The target is a DUF2383 domain-containing protein from Fulvivirga, and the sequence shown may be just one domain of it. The binding site is a mostly helical surface with an adjoining loop, mixing charged residues, aromatic rings and small side chains.

Target sequence: MSSEKKAIKDVLDICHDGIKGYEQAAKDIHNEEFRTIFNRLAQQRKLFIEELKNDMRDRGAELEDTGTIKGYFHRNWLDLKAKFSEKEDTVIIDEARTGEKEALEVYEKAINSDVPRYIKDRLEQQKRLIAGAIEQLNEFEREVTAHHGSSI

The starting binder, a 70-residue minibinder: MSEIERLAELVLRAIRSGDLERVAREVARRNLSGEEIDRLARAVLRRDPGVNKFRFERIFRLIARYAEEQ

Structure prediction before any mutation:
Amino acid sequence: MSSEKKAIKDVLDICHDGIKGYEQAAKDIHNEEFRTIFNRLAQQRKLFIEELKNDMRDRGAELEDTGTIKGYFHRNWLDLKAKFSEKEDTVIIDEARTGEKEALEVYEKAINSDVPRYIKDRLEQQKRLIAGAIEQLNEFEREVTAHHGSSI
Amino acid sequence: MSEIERLAELVLRAIRSGDLERVAREVARRNLSGEEIDRLARAVLRRDPGVNKFRFERIFRLIARYAEEQ
């Protein structure tokens, strides 16, 4: 597999991880506004995958997204869901933030690889949106904490 | 302790530290079957049901990918 194909596969894979992570976080979170945010971020990751597929198809490039749910981990994940402990909303938000920072690292590595310019441009755009998601989580958490911590 | 239980300790430590890629490559070299991967995932959760779900998802996806690359 070429260096370009490996870099793109890494990005597709981390986007798939994000979809599952945010869908699960939305189910676990107690705060309804964060549930809405997490569901929207899961949809954003689905859009990222489609954008990359479309860009490559429009230029006649072949894209293999073979990280499909065919193995144990993807088919059996719902069965494992019940074995995780309940978590405070602050912990769930922290875990999401950590996951997004790790996604940024994957994007940065792919941008710095030998992928074509049109891919770099798309990845830069998506990376900026991931950074925006981190800021959105920070901003909303500050708003919730300020409201909850009101001295009245 | 079985090989699966020992690997579960290794994976759990990787999730806690964030050292996912190195440990996923190590686990992938064991050529575990799908049933063995299921036992591994369950063993990790039995040891710590509170693990970071994003990292849990990611390390098991990495294990599968690196095993395919062999």

Nothing here rests on a binding measurement: structures and outcomes alike are computed. The binder meets the site mainly through its fourth helix, the preceding loop and its third helix. Each mutant is built from and compared with the current lead, initially the starting design. All substitutions are in the binder.

Problem: Binder E57, in helix 4, forms a salt bridge with target K20 and a hydrogen bond with target W77, while nearby F60 rests on target F73. What do E57F and F60M do together?

Solution: The pair is predicted to stabilize the complex greatly, and both substitutions enter the lead. F57 lies against target K20, G21 and L78, and M60 still meets F73. Glycine has no side chain, so a ring may cover the exposed helix surface better than a charged group, though neither substitution is tested alone.

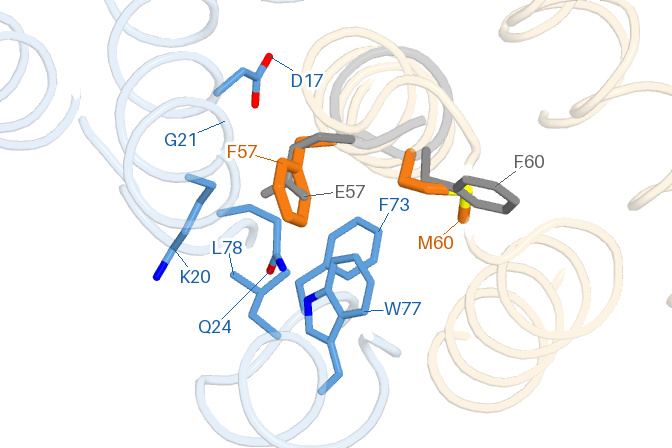
E57F and F60M near target K20, G21, F73 and L78, with old side chains gray, new ones orange and target residues blue. These views use one predicted model apiece and draw its polar contacts as dashes; only those that persist from model to model count as bonds in the text.

Problem: The backbone of binder loop residue G50 hydrogen-bonds to target K87. R61, in helix 4, touches target D13 and H16 and pairs with D17. How does G50D with R61D fare?

Solution: It is predicted to destabilize the complex severely. D50 adds a hydrogen bond to target S85, and D61 reaches target K70 and H74, but D61 also sits beside D13 and D17. Repulsion among these acids plausibly outweighs the gains.

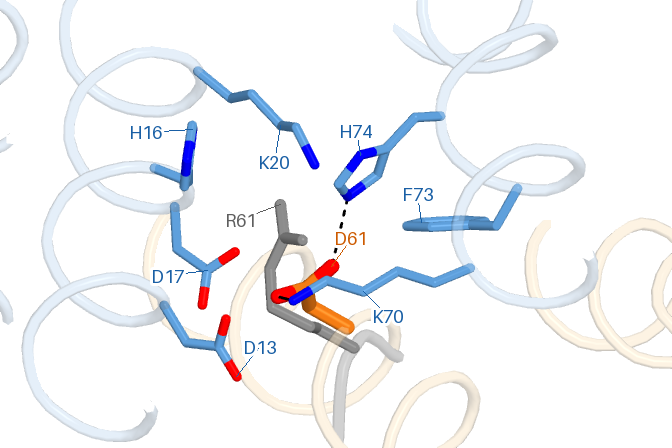
R61D with target D13, H16, D17, K70 and H74.

Problem: Late in helix 4, binder R65 forms salt bridges with target D10 and D13 near K6 and K9, and E68 grazes target I69 and K70. What follows from R65K and E68R?

Solution: A large destabilization is predicted. The binder can no longer be placed reliably, so there are no new contacts to interpret. Added positive charge near target K70 is one possible cause.

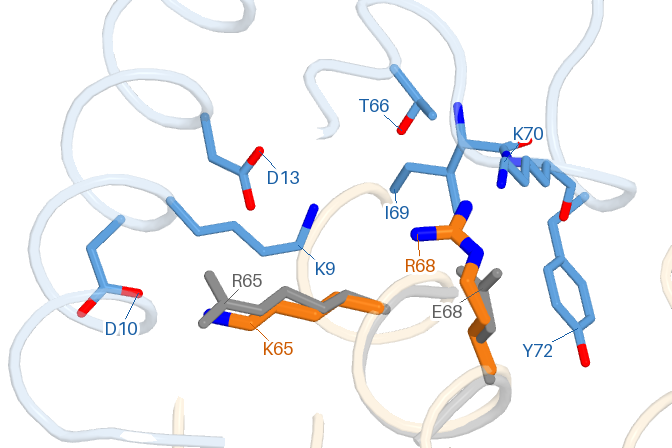
R65K and E68R, laid onto the lead's pose, with target K9, D10, D13, I69 and K70.

Problem: Binder F57 covers target K20, G21 and L78, while E68 lies at the fringe of the site. What is the effect of F57M and E68D?

Solution: This mutant is predicted to be much less stable in complex. D68 gains hydrogen bonds to target T68 and I69. M57 touches target D17, K20 and W77 but leaves G21, suggesting that a flexible chain is a poor stand-in for the flat ring.

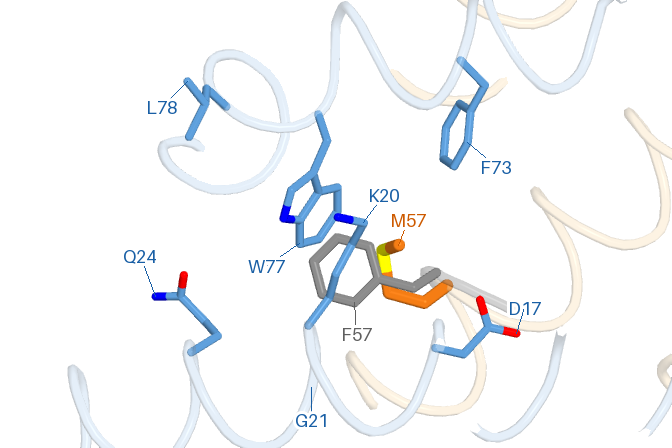
F57M with target D17, K20, G21, W77 and L78.

Problem: Binder D38, in helix 3, brushes target W77, and loop residue N52 leans on target E95. Where do D38G and N52R take the design?

Solution: They are predicted to destabilize the complex. R52 gains a salt bridge with target D94 and a hydrogen bond to T98, but binder R58 loses its salt bridge with target E102. That trade may be unfavorable, and G38, which makes no lasting contact, may loosen its helix.

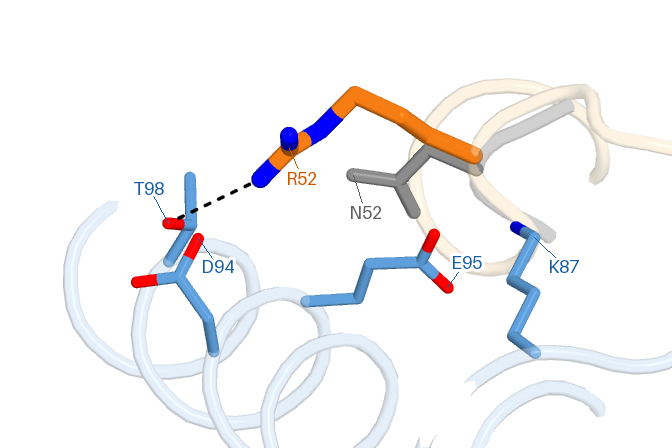
N52R with target D94, E95 and T98.

Problem: Binder I37, in helix 3, contacts target F73, and A64, in helix 4, contacts target I69. What happens with I37V and A64I?

Solution: The prediction is a sharply destabilized complex. V37 nearly loses F73, while I64 meets target F73 and W77. The bulkier, branched residue at 64 may disturb how the helices sit, although the contacts do not settle the cause.

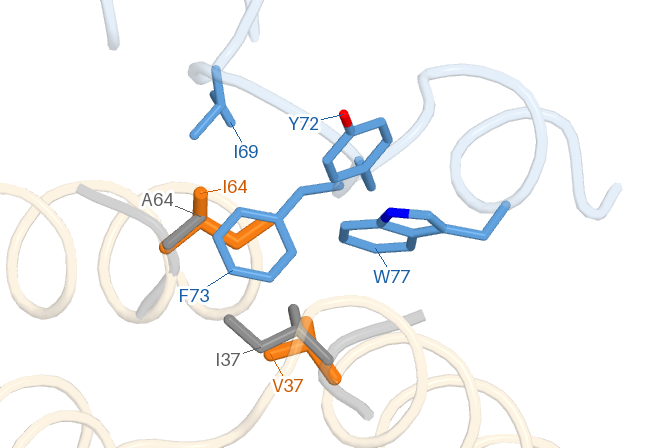
I37V and A64I with target I69, Y72, F73 and W77.

Problem: Binder A41, in helix 3, has no consistent target contact, whereas R61 pairs with target D17. How does the complex respond to A41T and R61M?

Solution: It is predicted to be strongly destabilized, and no dependable binding arrangement emerges. Methionine cannot form the salt bridge, and threonine suits helices less well than alanine, so either could contribute.

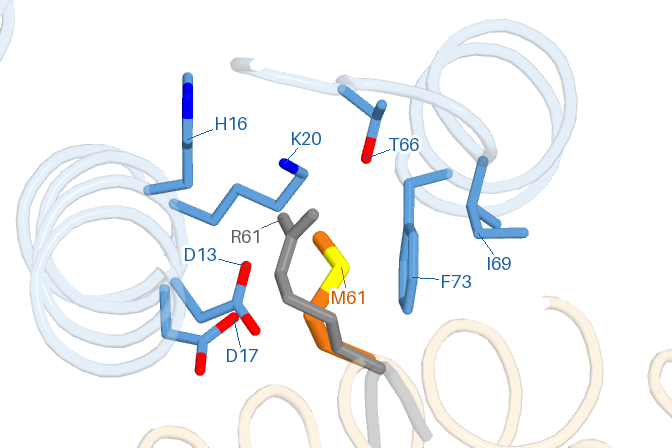
R61M with target D13, H16 and D17.

Problem: Binder L12, in helix 1, makes no regular contact with the target. K53, in helix 4, touches target Q24 and lies near the similarly charged K87. What comes of L12V and K53Y?

Solution: The mutant is predicted to stabilize the complex, and it becomes the current lead with both substitutions. Y53 nestles among target Q24, A25, F84, K87 and I92 and hydrogen-bonds to D28, while its backbone bonds to E95. Tyrosine offers a ring for the nonpolar surface and a hydroxyl for the acid, without repelling K87. V12 still makes no steady contact, so Y53 is the likelier source of the gain.

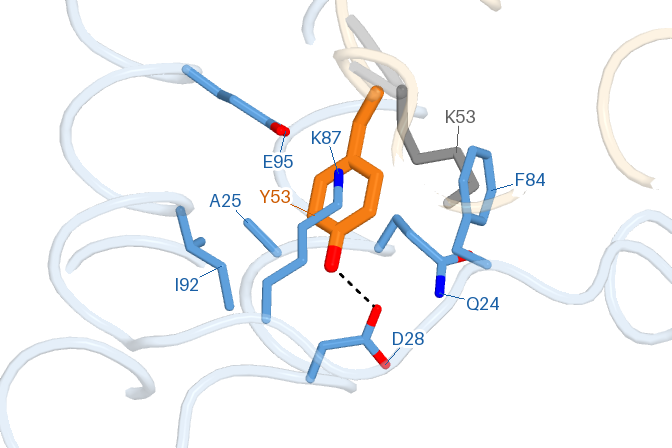
K53Y with target Q24, A25, D28, F84, K87, I92 and E95.

Problem: Binder F54, in helix 4, sits among target G18, G21, Y22, E95, A96 and G99, and D38 skims target W77. What do D38M and F54Y bring?

Solution: They are predicted to destabilize the complex markedly, even though M38 gains contact with target F73, N76, W77 and L80. Y54 keeps most of the old neighbors but loses G18. A hollow lined with glycine and alanine may offer a hydroxyl neither room nor a partner.

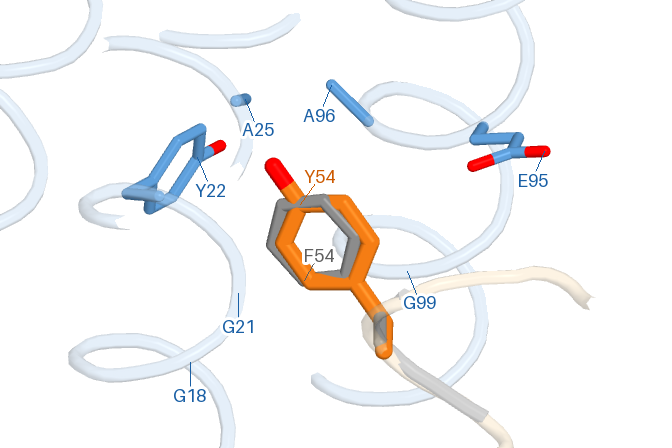
F54Y with target G18, G21, Y22, E95, A96 and G99.

Problem: Binder Y53 spans the surface from target D28 to I92, and F57 now touches target D17, K20, G21 and F84. How do Y53R and F57E compare?

Solution: Destabilization is predicted. R53 forms salt bridges with target D28 and E95, but loses I92 and brings positive charge near K87. E57 hydrogen-bonds to target W77 while giving up G21 and F84. The polar gains apparently do not repay the loss of the rings.

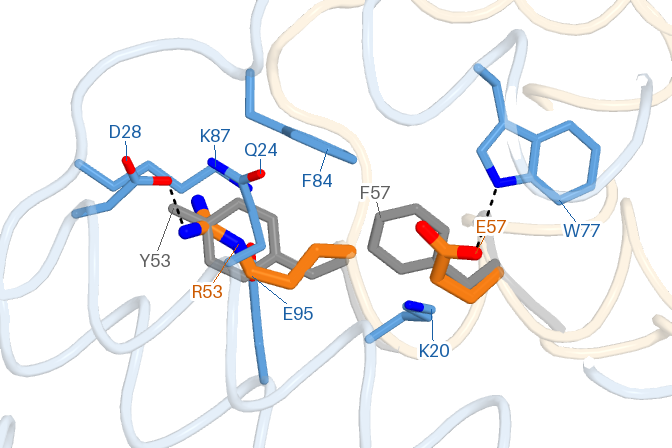
Y53R and F57E with target K20, D28, W77, F84, K87 and E95.

Problem: Binder G50 lightly meets target S85, K87 and E95, and R55, in helix 4, forms a salt bridge with target E102. What results from G50L and R55E?

Solution: The complex is predicted to lose a great deal of stability. L50 rests on S85 and K87, but binder P49 loses a backbone hydrogen bond to S85, and E55 faces the like charge of E102. Both a disturbed loop and repulsion are plausible causes.

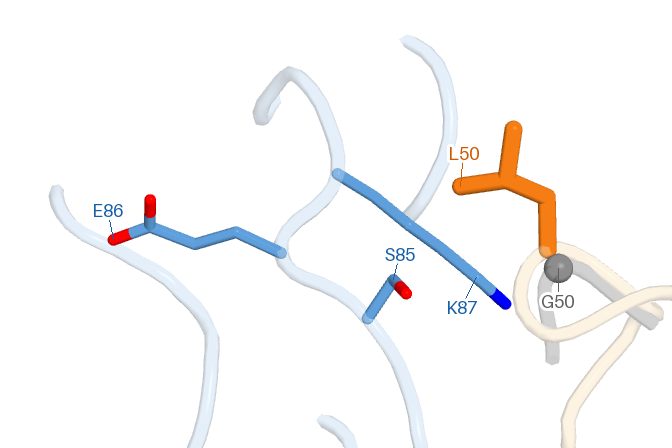
G50L with target S85, E86 and K87.

Problem: Binder F57 lies over target D17, K20, G21 and F84, while A64 now only grazes target Y72. What is the outcome of F57K and A64I?

Solution: These substitutions are predicted to destabilize the complex heavily. I64 reaches target I69, but K57 retains only K20, itself a lysine. Uncovering G21 and F84 probably matters, although A64I also appeared in an earlier unfavorable mutant.

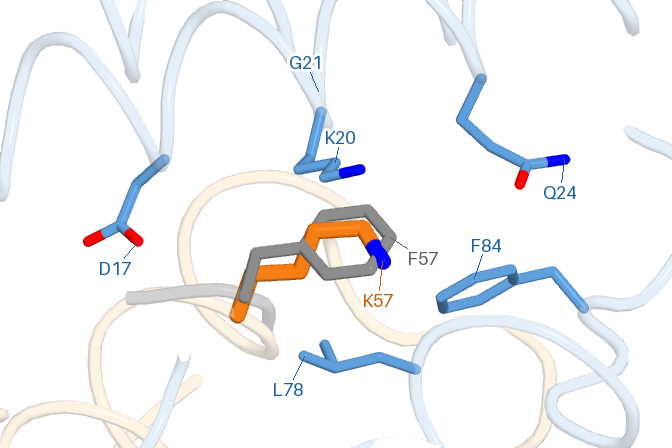
F57K with target D17, K20, G21 and F84.

Problem: Binder R65 pairs with target D10 and D13 close to K6 and K9, and E68 just reaches target T68. What do R65Q and E68D change?

Solution: Predicted stability is essentially unchanged, and the lead is retained. Q65 and D68 make only glancing contacts, while binder R61 picks up a salt bridge with D13. That bridge, and relief from the nearby lysines, may offset what R65 provided. The result also points toward F57M as the trouble in the earlier mutant containing E68D.

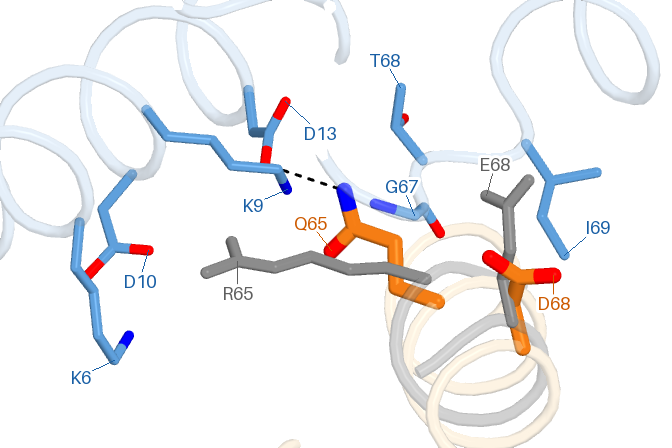
R65Q and E68D with target K6, K9, D10, D13, T68 and I69.

Problem: Binder F54 occupies the hollow by target G18 and G99, and F57 lies beside it over target K20 and G21. How does the design do with F54L and F57L?

Solution: A major destabilization is predicted, with the binder's position left uncertain. Leucine is hydrophobic too, so the size and flatness of one or both rings seem to matter.

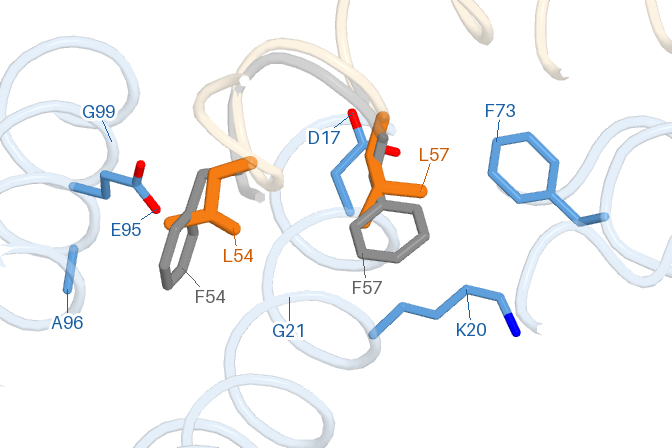
F54L and F57L with target D17, K20, G21, E95, A96 and G99.

Problem: Binder F54 contacts target G21, Y22 and their neighbors, and R55 pairs with target E102. What about F54S and R55E?

Solution: Together they are predicted to destabilize the complex substantially, and the model finds no trustworthy placement. Serine would leave the hollow largely empty, and glutamate would be expected to repel E102.

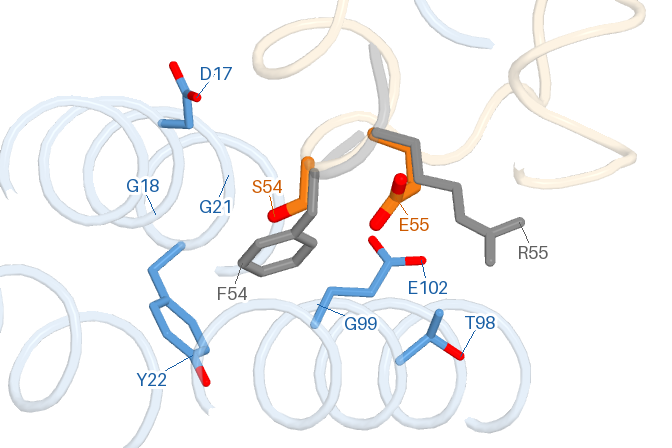
F54S and R55E, laid onto the lead's pose, with target G18, G21, Y22, G99 and E102.

Problem: Binder R55 lies along target E102 in a salt bridge, whereas E68 hardly reaches target T68. What effect do R55N and E68F have?

Solution: The mutant is predicted to destabilize the complex. N55 keeps only faint contact with E102, and F68 finds no more surface than glutamate did. The lost salt bridge is a likely cost, with the new ring giving nothing back.

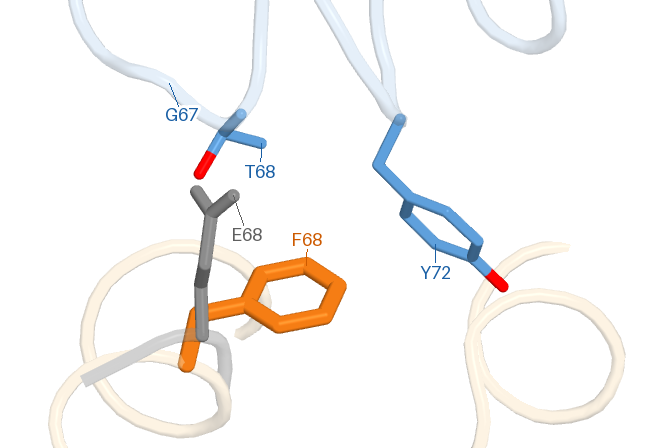
E68F with target G67, T68 and Y72.

Problem: Binder F57 covers target G21 and F84. Next to it, R58 touches target I14 and D17 and forms a salt bridge with E102. How do F57W and R58V perform?

Solution: The predicted result is a far less stable complex. W57 meets target W77 and L78 in place of G21 and F84, and V58 keeps only D17. The larger ring seems to fit differently, and valine is too short to reach I14 and has no charge for E102.

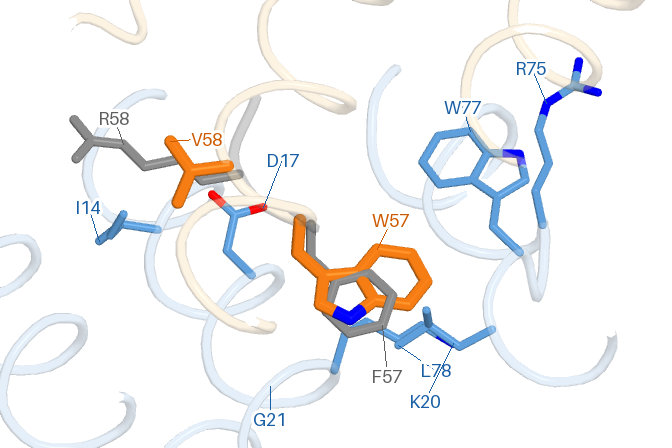
F57W and R58V with target I14, D17, K20, G21, W77 and L78.

Problem: Binder G50 skirts target S85, K87 and E95, while R61 contacts target D13 and H16 and pairs with D17. What do G50S and R61L yield?

Solution: They are predicted to lower the stability of the complex. S50 makes the same light contacts as glycine, but L61 keeps only D13. A nonpolar residue probably suits this acidic patch poorly.

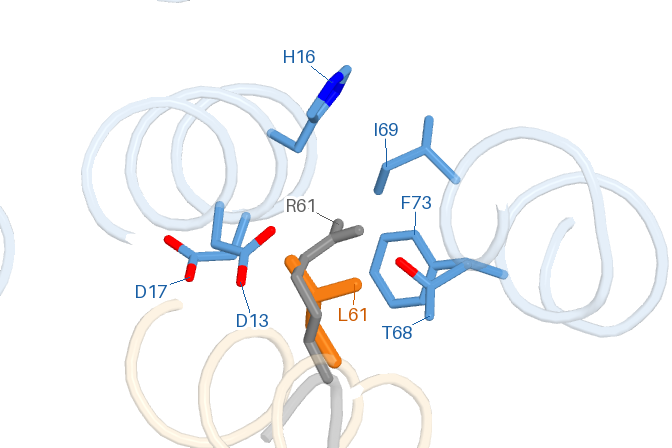
R61L with target D13, H16 and D17.

Problem: Binder L45, in helix 3, rests on target A82 and F84, and R61 reaches across target D13, H16 and D17. What happens with L45I and R61M?

Solution: This pair is predicted to destabilize the complex. I45 touches target L80, K83 and F84. M61 still meets D13 and D17 but cannot form a salt bridge, a loss common to every replacement tried at 61 and a likely part of the explanation.

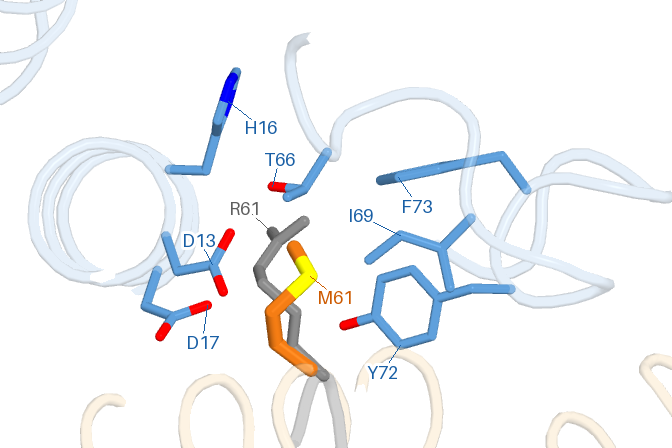
R61M with target D13, H16, D17 and F73.

The best design overall carries L12V, K53Y, E57F and F60M. Its complex is predicted to be far more stable than the starting one, and its interface is modelled with confidence.

Final sequence: MSEIERLAELVVRAIRSGDLERVAREVARRNLSGEEIDRLARAVLRRDPGVNYFRFFRIMRLIARYAEEQ

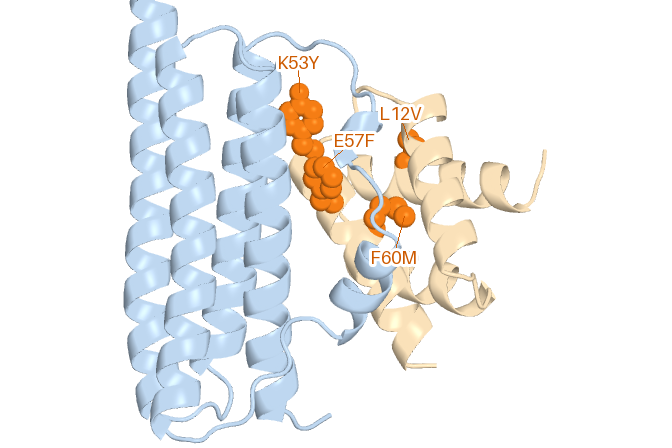
The final complex, with the target pale blue, the binder pale orange and side chains that differ from the start as orange spheres.

Because substitutions came in pairs, the lessons for single positions are inferences. The predictions favor an aromatic core on binder helix 4: tyrosine at 53, bridging target D28 and the nonpolar surface of A25, F84 and I92; phenylalanine at 54, in the hollow around target G18, G21, A96 and G99; and phenylalanine at 57, over target K20, G21 and F84.

Around that core, they favor arginine at binder 55 and 58 for target E102, and at 61 for target D17. Binder 65 and 68 tolerate glutamine and aspartate together, though not lysine and arginine. Binder L45, P49 and F56 also rest on target F84, and every mutant that replaced the loop's G50 fared worse.

The predictions argue against acids facing target D13, D17 or E102, against smaller, larger or charged replacements for the two phenylalanines, and against isoleucine at binder 64. Extra contacts at the rim do not appear to compensate for disturbing the core rings or their flanking salt bridges.